# Reading a minibinder interface, one side chain at a time

The target is a virion structural protein from Atlauavirus.

Target sequence: MKTFRYSSTDLNQGMANLLISLEHGVASDRVQVNPIEVGTPVVSYVTDTTRRGTHVIVGFARGTTTEANPWGTEGLKTVYQVAWVAEAVRFIPEAVVPIVSTTRANEEMAQALMVAALAPRY

Starting minibinder, 79 residues: DLDALPGESTEERRRRIVKEGYGDKLTEEELEDIMDPKSPKRQKIIKRLLGFPPDYPDIMPEVLYDVAKNFARNKRRRQ

Backbone model:
Amino acid sequence: MKTFRYSSTDLNQGMANLLISLEHGVASDRVQVNPIEVGTPVVSYVTDTTRRGTHVIVGFARGTTTEANPWGTEGLKTVYQVAWVAEAVRFIPEAVVPIVSTTRANEEMAQALMVAALAPRY
Amino acid sequence: DLDALPGESTEERRRRIVKEGYGDKLTEEELEDIMDPKSPKRQKIIKRLLGFPPDYPDIMPEVLYDVAKNFARNKRRRQ
């Protein structure tokens, strides 16, 4: 599983970055983009302390590509290509998946977010 | 340019950016609803443009402005 946590300090920018990644079918790290196995689960999210929950999207890796930077600055950027699951665009309340801030706990949080986002809606 | 024009208010700039980024997906009436904080239709239109389901929690309009700016820049770059 590959995870991308966007900034909650500037929630508007974090949300915008999440939605841009959704629209372009991409995800990116600030650091080096490494080869990824096709079908690897991808979770991107931003925590929202005002509404006490997490905005999450879930998809599956399709590979990597180098393209014009989708997030708006000049130049080329190597990105993960992601097939986002349309039904897994969700707001997950803090009561369902607790918000954590430590790096060690982020992986467990992201896995719980993925499970919650993929759960059937009733 | 997407930066403020001479004499342009913040509201005029936001309207222009939304129109440039999303103009093909909006009527003029819908654009006025987005710009009106009191419109009961505002959130439905914002969620539609951003790709959220209708039952998603309300989205701050600033998010729409930021995404619209990105789309406007990307359109200009590809022309």

Each substitution's effect is inferred from how a model rates the predicted interface, so structures and outcomes alike are computed, not measured.

## Candidate 1: Y56A

Tyr56 sits in the loop between the binder's third and fourth helices. It lies against the target's His55, Val89, Arg90 and Phe91, hydrogen bonding to His55 and the backbone of Arg90. With alanine in its place, the modelled interface deteriorates sharply.

The candidate cannot be placed on the target with any confidence. This sequence probably depends on the tyrosine's broad ring and hydroxyl to seat the loop against the target's strands. The starting design remains the parent sequence, the best so far and the basis for the next candidate.

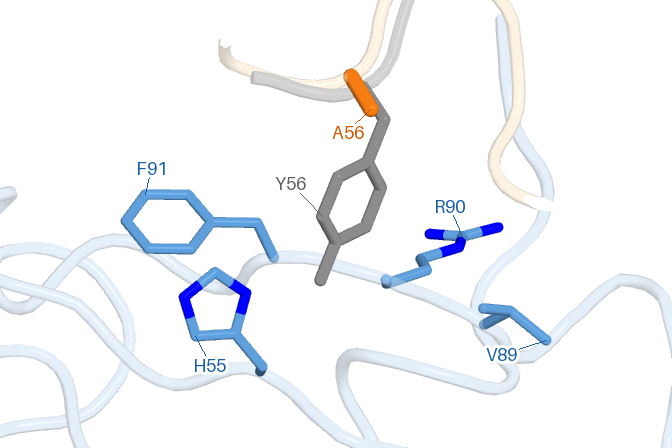
Y56A laid onto the starting pose, with the old side chain in gray, the new one in orange, and target residues His55, Val89, Arg90 and Phe91 in blue. Throughout, dashed lines are the polar contacts of just the one model drawn; the text counts only contacts that most of the models share.

## Candidate 2: R77Q

Near the end of binder helix 4, Arg77 donates a hydrogen bond to the backbone of target Asn69. Swapping it for glutamine leaves the modelled interface about the same.

The shorter, neutral side chain only grazes target Gly72, Thr73 and Glu74. The lost bond seems to count for little, perhaps because water can readily replace it. The parent sequence keeps Arg77.

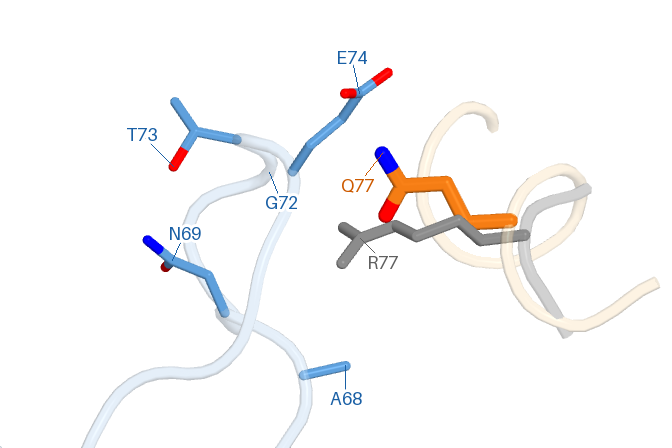
R77Q beside target residues Ala68, Asn69, Gly72, Thr73 and Glu74.

## Candidate 3: M60D

Met60, in the binder loop leading into helix 4, rests against target Asn12. This candidate makes it an aspartate, and the modelled interface improves greatly.

Asp60 keeps the contact with Asn12 and adds a hydrogen bond to it. Farther away, binder Arg77 gains a hydrogen bond to the backbone of target Gly72. A polar side chain is plausibly a better neighbor for the asparagine's amide than a greasy methionine. M60D is carried forward.

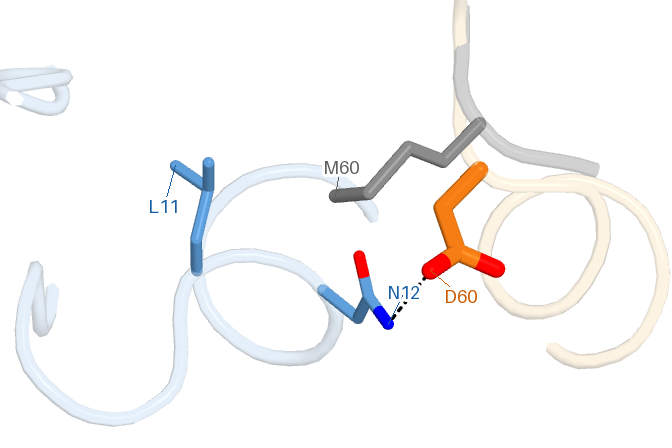
M60D with target residues Leu11 and Asn12.

## Candidate 4: E62D

Glu62, early in binder helix 4, now only brushes target Asn12. Shortening it to aspartate makes no appreciable difference to the modelled interface.

Asp62 is just as marginal a contact, and binder Arg73 loses touch with target Thr73. With the charge preserved and so little contact at stake, the acid's length probably matters little. Glu62 stays.

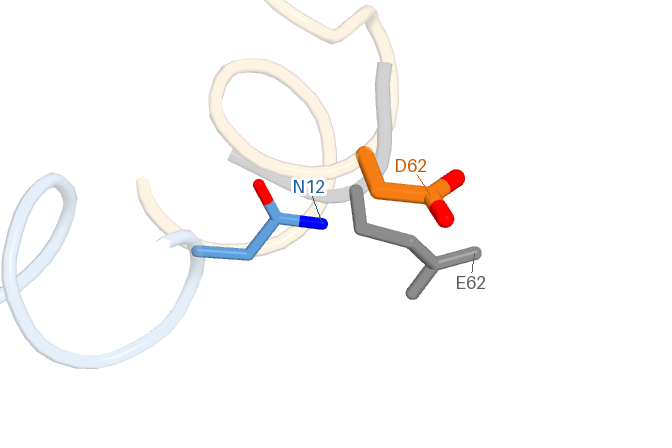
E62D next to target Asn12.

## Candidate 5: V63I

Val63 on binder helix 4 nestles against Asn12 and Met15 of a target helix. When it grows by one carbon to isoleucine, the modelled interface deteriorates.

Ile63 touches the same residues, so the contacts alone do not explain the result. One possibility is that valine already fills the space between the helices and extra bulk disturbs their fit. The substitution is dropped.

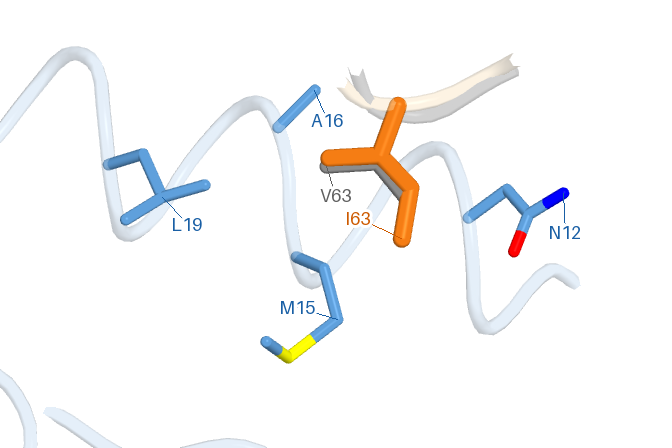
V63I with target residues Asn12, Met15, Ala16 and Leu19.

## Candidate 6: F71R

Farther along binder helix 4, Phe71 presents its ring to target Glu23. Arginine takes its place, and the modelled interface improves.

Arg71 still lies against Glu23 and now forms a salt bridge with it, although binder Pro57 loses contact with target Arg51. The likely benefit is charge pairing: a carboxylate gains more from a positive guanidinium group than from a nonpolar ring. F71R joins M60D in the parent sequence.

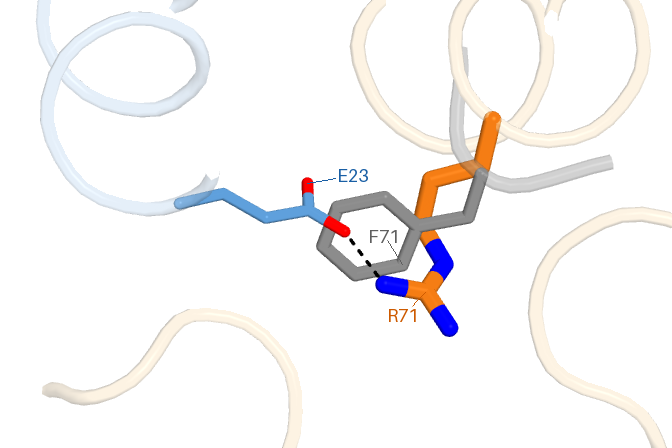
F71R alongside target Glu23.

## Candidate 7: Y56A

In the updated parent sequence, binder Tyr56 hydrogen bonds to target His55 and contacts His55, Val89, Arg90 and Phe91. Cutting it back to alanine causes a large deterioration in the modelled interface.

Ala56 makes no consistent contact with the target. Binder Pro57 regains target Arg51, but that apparently cannot make up for the missing ring in this sequence. Tyr56 is retained.

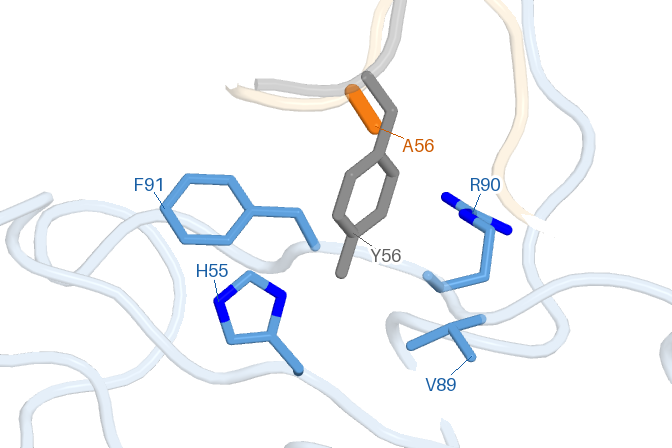
Y56A with target residues His55, Val89, Arg90 and Phe91.

## Candidate 8: D60L

Binder Asp60, which touches and hydrogen bonds to target Asn12, becomes leucine. The modelled interface deteriorates.

Leu60 only skims target Asn12 and Arg51. Nearby, binder Tyr56 gains a hydrogen bond to the backbone of target Arg90 but loses contact with target Val89. Leucine resembles aspartate in shape without its polarity, and since methionine also fares worse, this spot appears to disfavor hydrophobic side chains. The parent sequence is unchanged.

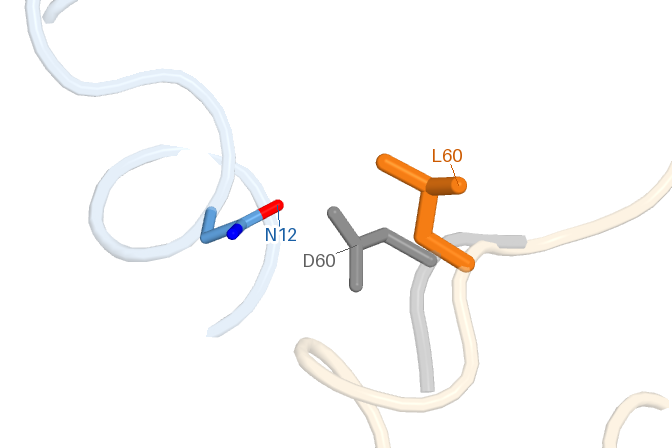
D60L beside target Asn12.

## Candidate 9: D60Q

Here the same Asp60, the hydrogen bond partner of target Asn12, is replaced by glutamine. The modelled interface holds roughly steady.

Gln60 rests against Asn12 without the hydrogen bond, while binder Pro57 picks up target Arg51 and binder Glu62 picks up Asn12. This suggests that polarity matters more at position 60 than the negative charge or that particular bond. Asp60 stays in place.

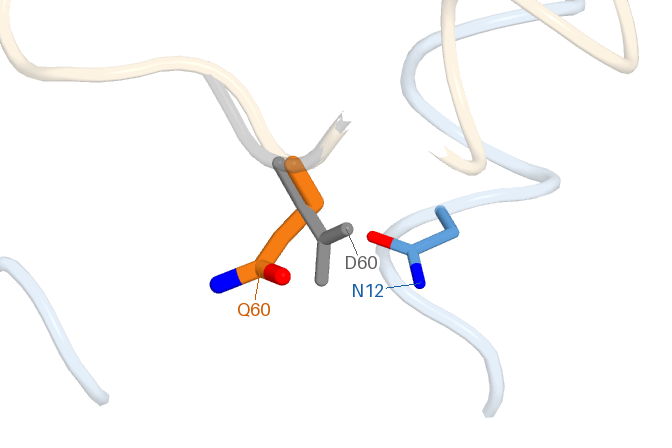
D60Q beside target Asn12.

## Candidate 10: N74F

Asn74, toward the end of binder helix 4, hydrogen bonds to target His24. With phenylalanine there, the modelled interface is essentially unchanged.

The ring gives up the bond and settles against target His24, Ala68 and Pro70. The new nonpolar contact may roughly repay the lost polar one. The substitution is not kept.

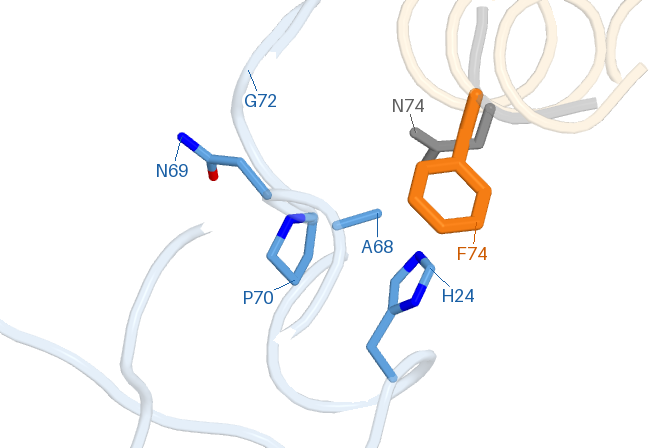
N74F among target residues His24, Ala68, Asn69, Pro70 and Gly72.

## Candidate 11: D66L

Asp66 on binder helix 4 makes only glancing contact with target Asn12 and Ala16. Changing it to leucine improves the modelled interface.

Leu66 fits against Asn12, Gln13 and Ala16 on the target helix, and binder Glu62 also comes into contact with Asn12. Leucine can probably cover the alanine's methyl group and the neighboring side-chain carbons without the cost of stripping water from a charge. D66L enters the parent sequence.

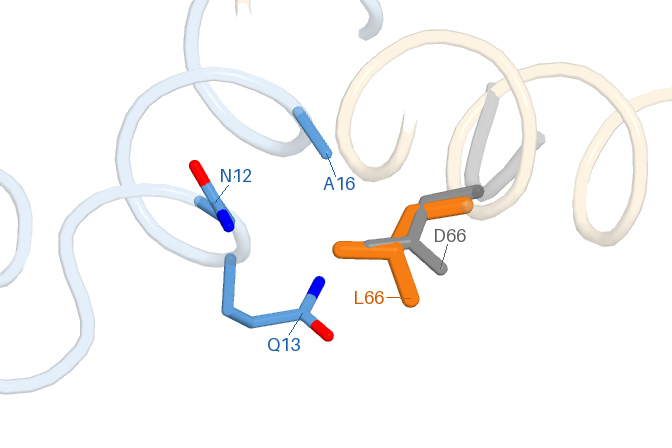
D66L with target residues Asn12, Gln13 and Ala16.

## Candidate 12: N70Q

Binder Asn70, also on helix 4, contacts target Ile20 and Trp71 and hydrogen bonds to the target backbone at Pro70 and Gly72. Lengthening it to glutamine has little effect on the modelled interface.

Gln70 preserves these interactions and also leans on target Pro70, while binder Arg77 gains contact with target Thr73. The amide group seems to be the useful part, and either length can deliver it to the target loop. Asn70 remains.

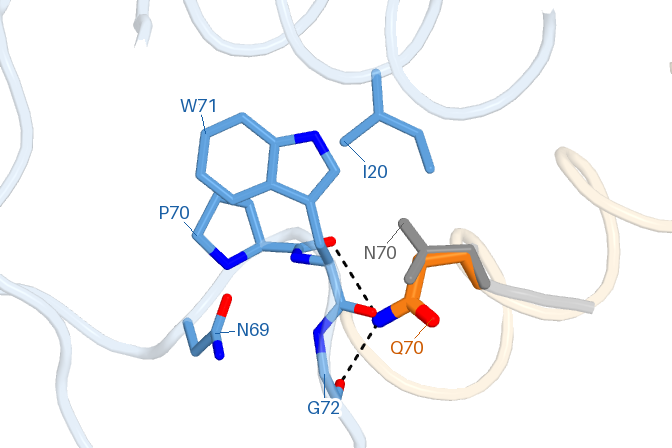
N70Q with target residues Ile20, Asn69, Pro70, Trp71 and Gly72.

## Candidate 13: N74Y

In the current parent sequence, binder Asn74 hydrogen bonds to the backbone of target Pro70. Tyrosine is substituted, and the modelled interface stays about level.

Like phenylalanine, Tyr74 lies against target His24, Ala68 and Pro70. The site appears to have room for an aromatic ring without preferring it to a small hydrogen-bonding residue. The parent sequence keeps Asn74.

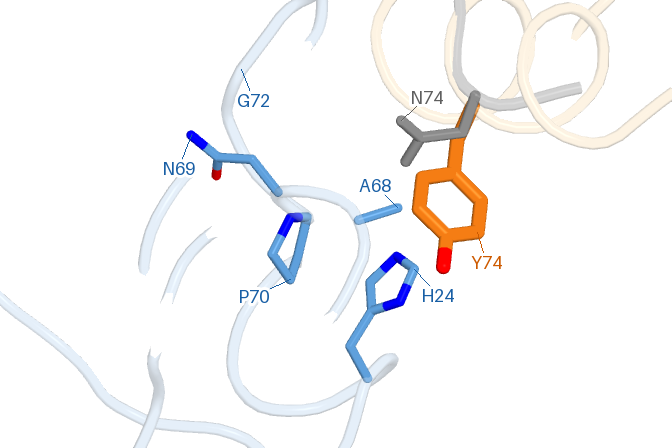
N74Y among target residues His24, Ala68, Asn69, Pro70 and Gly72.

## Candidate 14: F52L

Phe52, in the binder loop after helix 3, sits on a hydrophobic patch made of target Met15, Leu19 and Val89. The modelled interface improves when leucine replaces it.

Leu52 touches only Leu19, and other contacts rearrange. Binder Pro53 takes over from Tyr56 in contacting target Val89, and binder Val67 shifts from target Leu19 to Ile20. The smaller side chain may let the loop and helix settle more comfortably, even though it touches less of the target itself. F52L is carried forward.

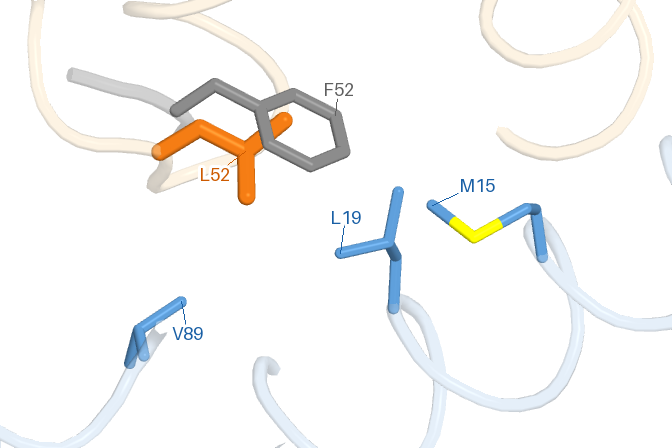
F52L with target residues Met15, Leu19 and Val89.

## Candidate 15: Y56A

Binder Tyr56 now contacts target His55, Arg90 and Phe91, still with a hydrogen bond to His55. Replacing it with alanine leaves the modelled interface about where it was.

Ala56 has no persistent target contact, while binder Pro57 gains target Arg51 and binder Arg77 bonds to the backbone of target Gly72. Since candidate 7, the parent sequence has acquired F52L/D66L, which together may make it less reliant on the tyrosine. Neither substitution can be credited alone for that tolerance. Tyr56 stays.

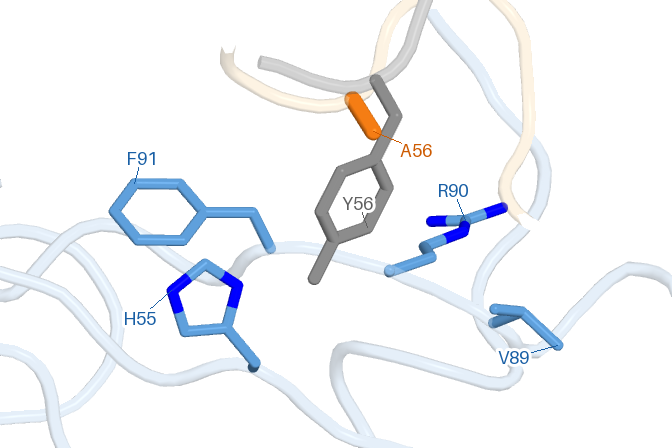
Y56A near target residues His55, Val89, Arg90 and Phe91.

## Candidate 16: P53A

Pro53 in the binder loop rests on target Val89. Its replacement by alanine produces no real change in the modelled interface.

Ala53 does not reliably reach the target, which suggests that neither the proline's contact nor its rigidity is essential here. The substitution is not adopted.

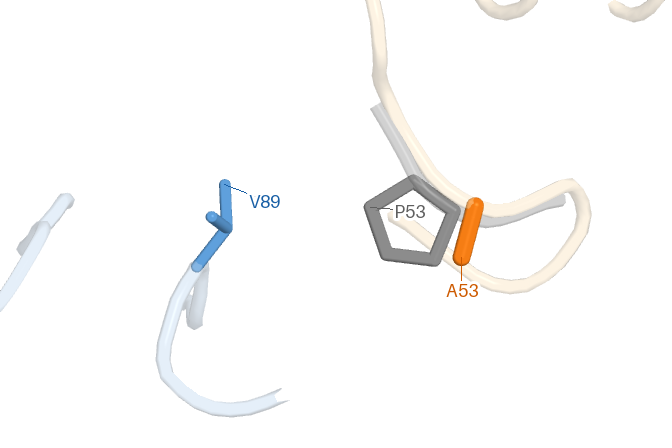
P53A next to target Val89.

## What this target wants from a binder

The best design in the series is candidate 14, which carries F52L/M60D/D66L/F71R. Its modelled interface is greatly improved over the start and is predicted with confidence.

Final sequence: DLDALPGESTEERRRRIVKEGYGDKLTEEELEDIMDPKSPKRQKIIKRLLGLPPDYPDIDPEVLYLVAKNRARNKRRRQ

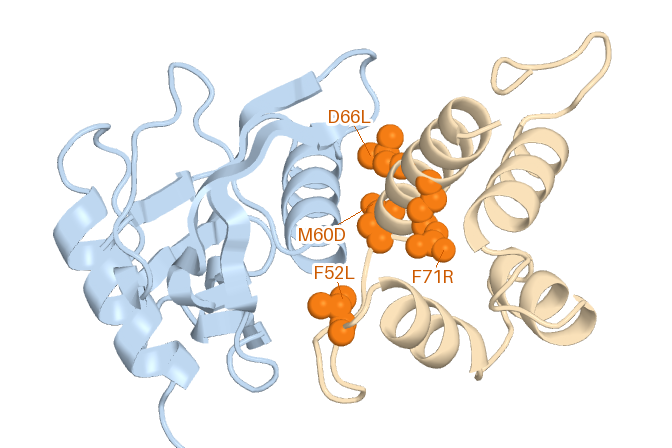
The whole final complex, with the target in pale blue, the binder in pale orange and the F52L/M60D/D66L/F71R side chains as orange spheres.

The predictions favor a binder helix laid along the target helix that runs from Asn12 to His24, with chemistry matched to each stretch. Binder Val63, Leu66 and Val67 supply aliphatic contact around target Met15, Ala16 and Ile20. At one end, target Asn12 is best served by a polar residue at binder position 60, either aspartate or glutamine. At the other, target Glu23 favors a positive arginine at binder position 71. An amide at binder position 70 reaches the backbone of the adjoining target loop, while binder positions 53, 62, 74 and 77 tolerate the substitutions tried.

In the binder loop, the predictions favor leucine over phenylalanine at position 52, facing target Leu19. Binder Tyr56, against target His55, Arg90 and Phe91, is the safer choice to keep: removing it is very costly in two earlier sequences, though tolerated in the final one.

The choices the predictions disfavor in the binder are methionine or leucine at 60, the extra bulk of isoleucine at 63, aspartate at 66 and phenylalanine at 71. Across the series, they reward suitable polarity and size more consistently than a bigger side chain that touches more of the target.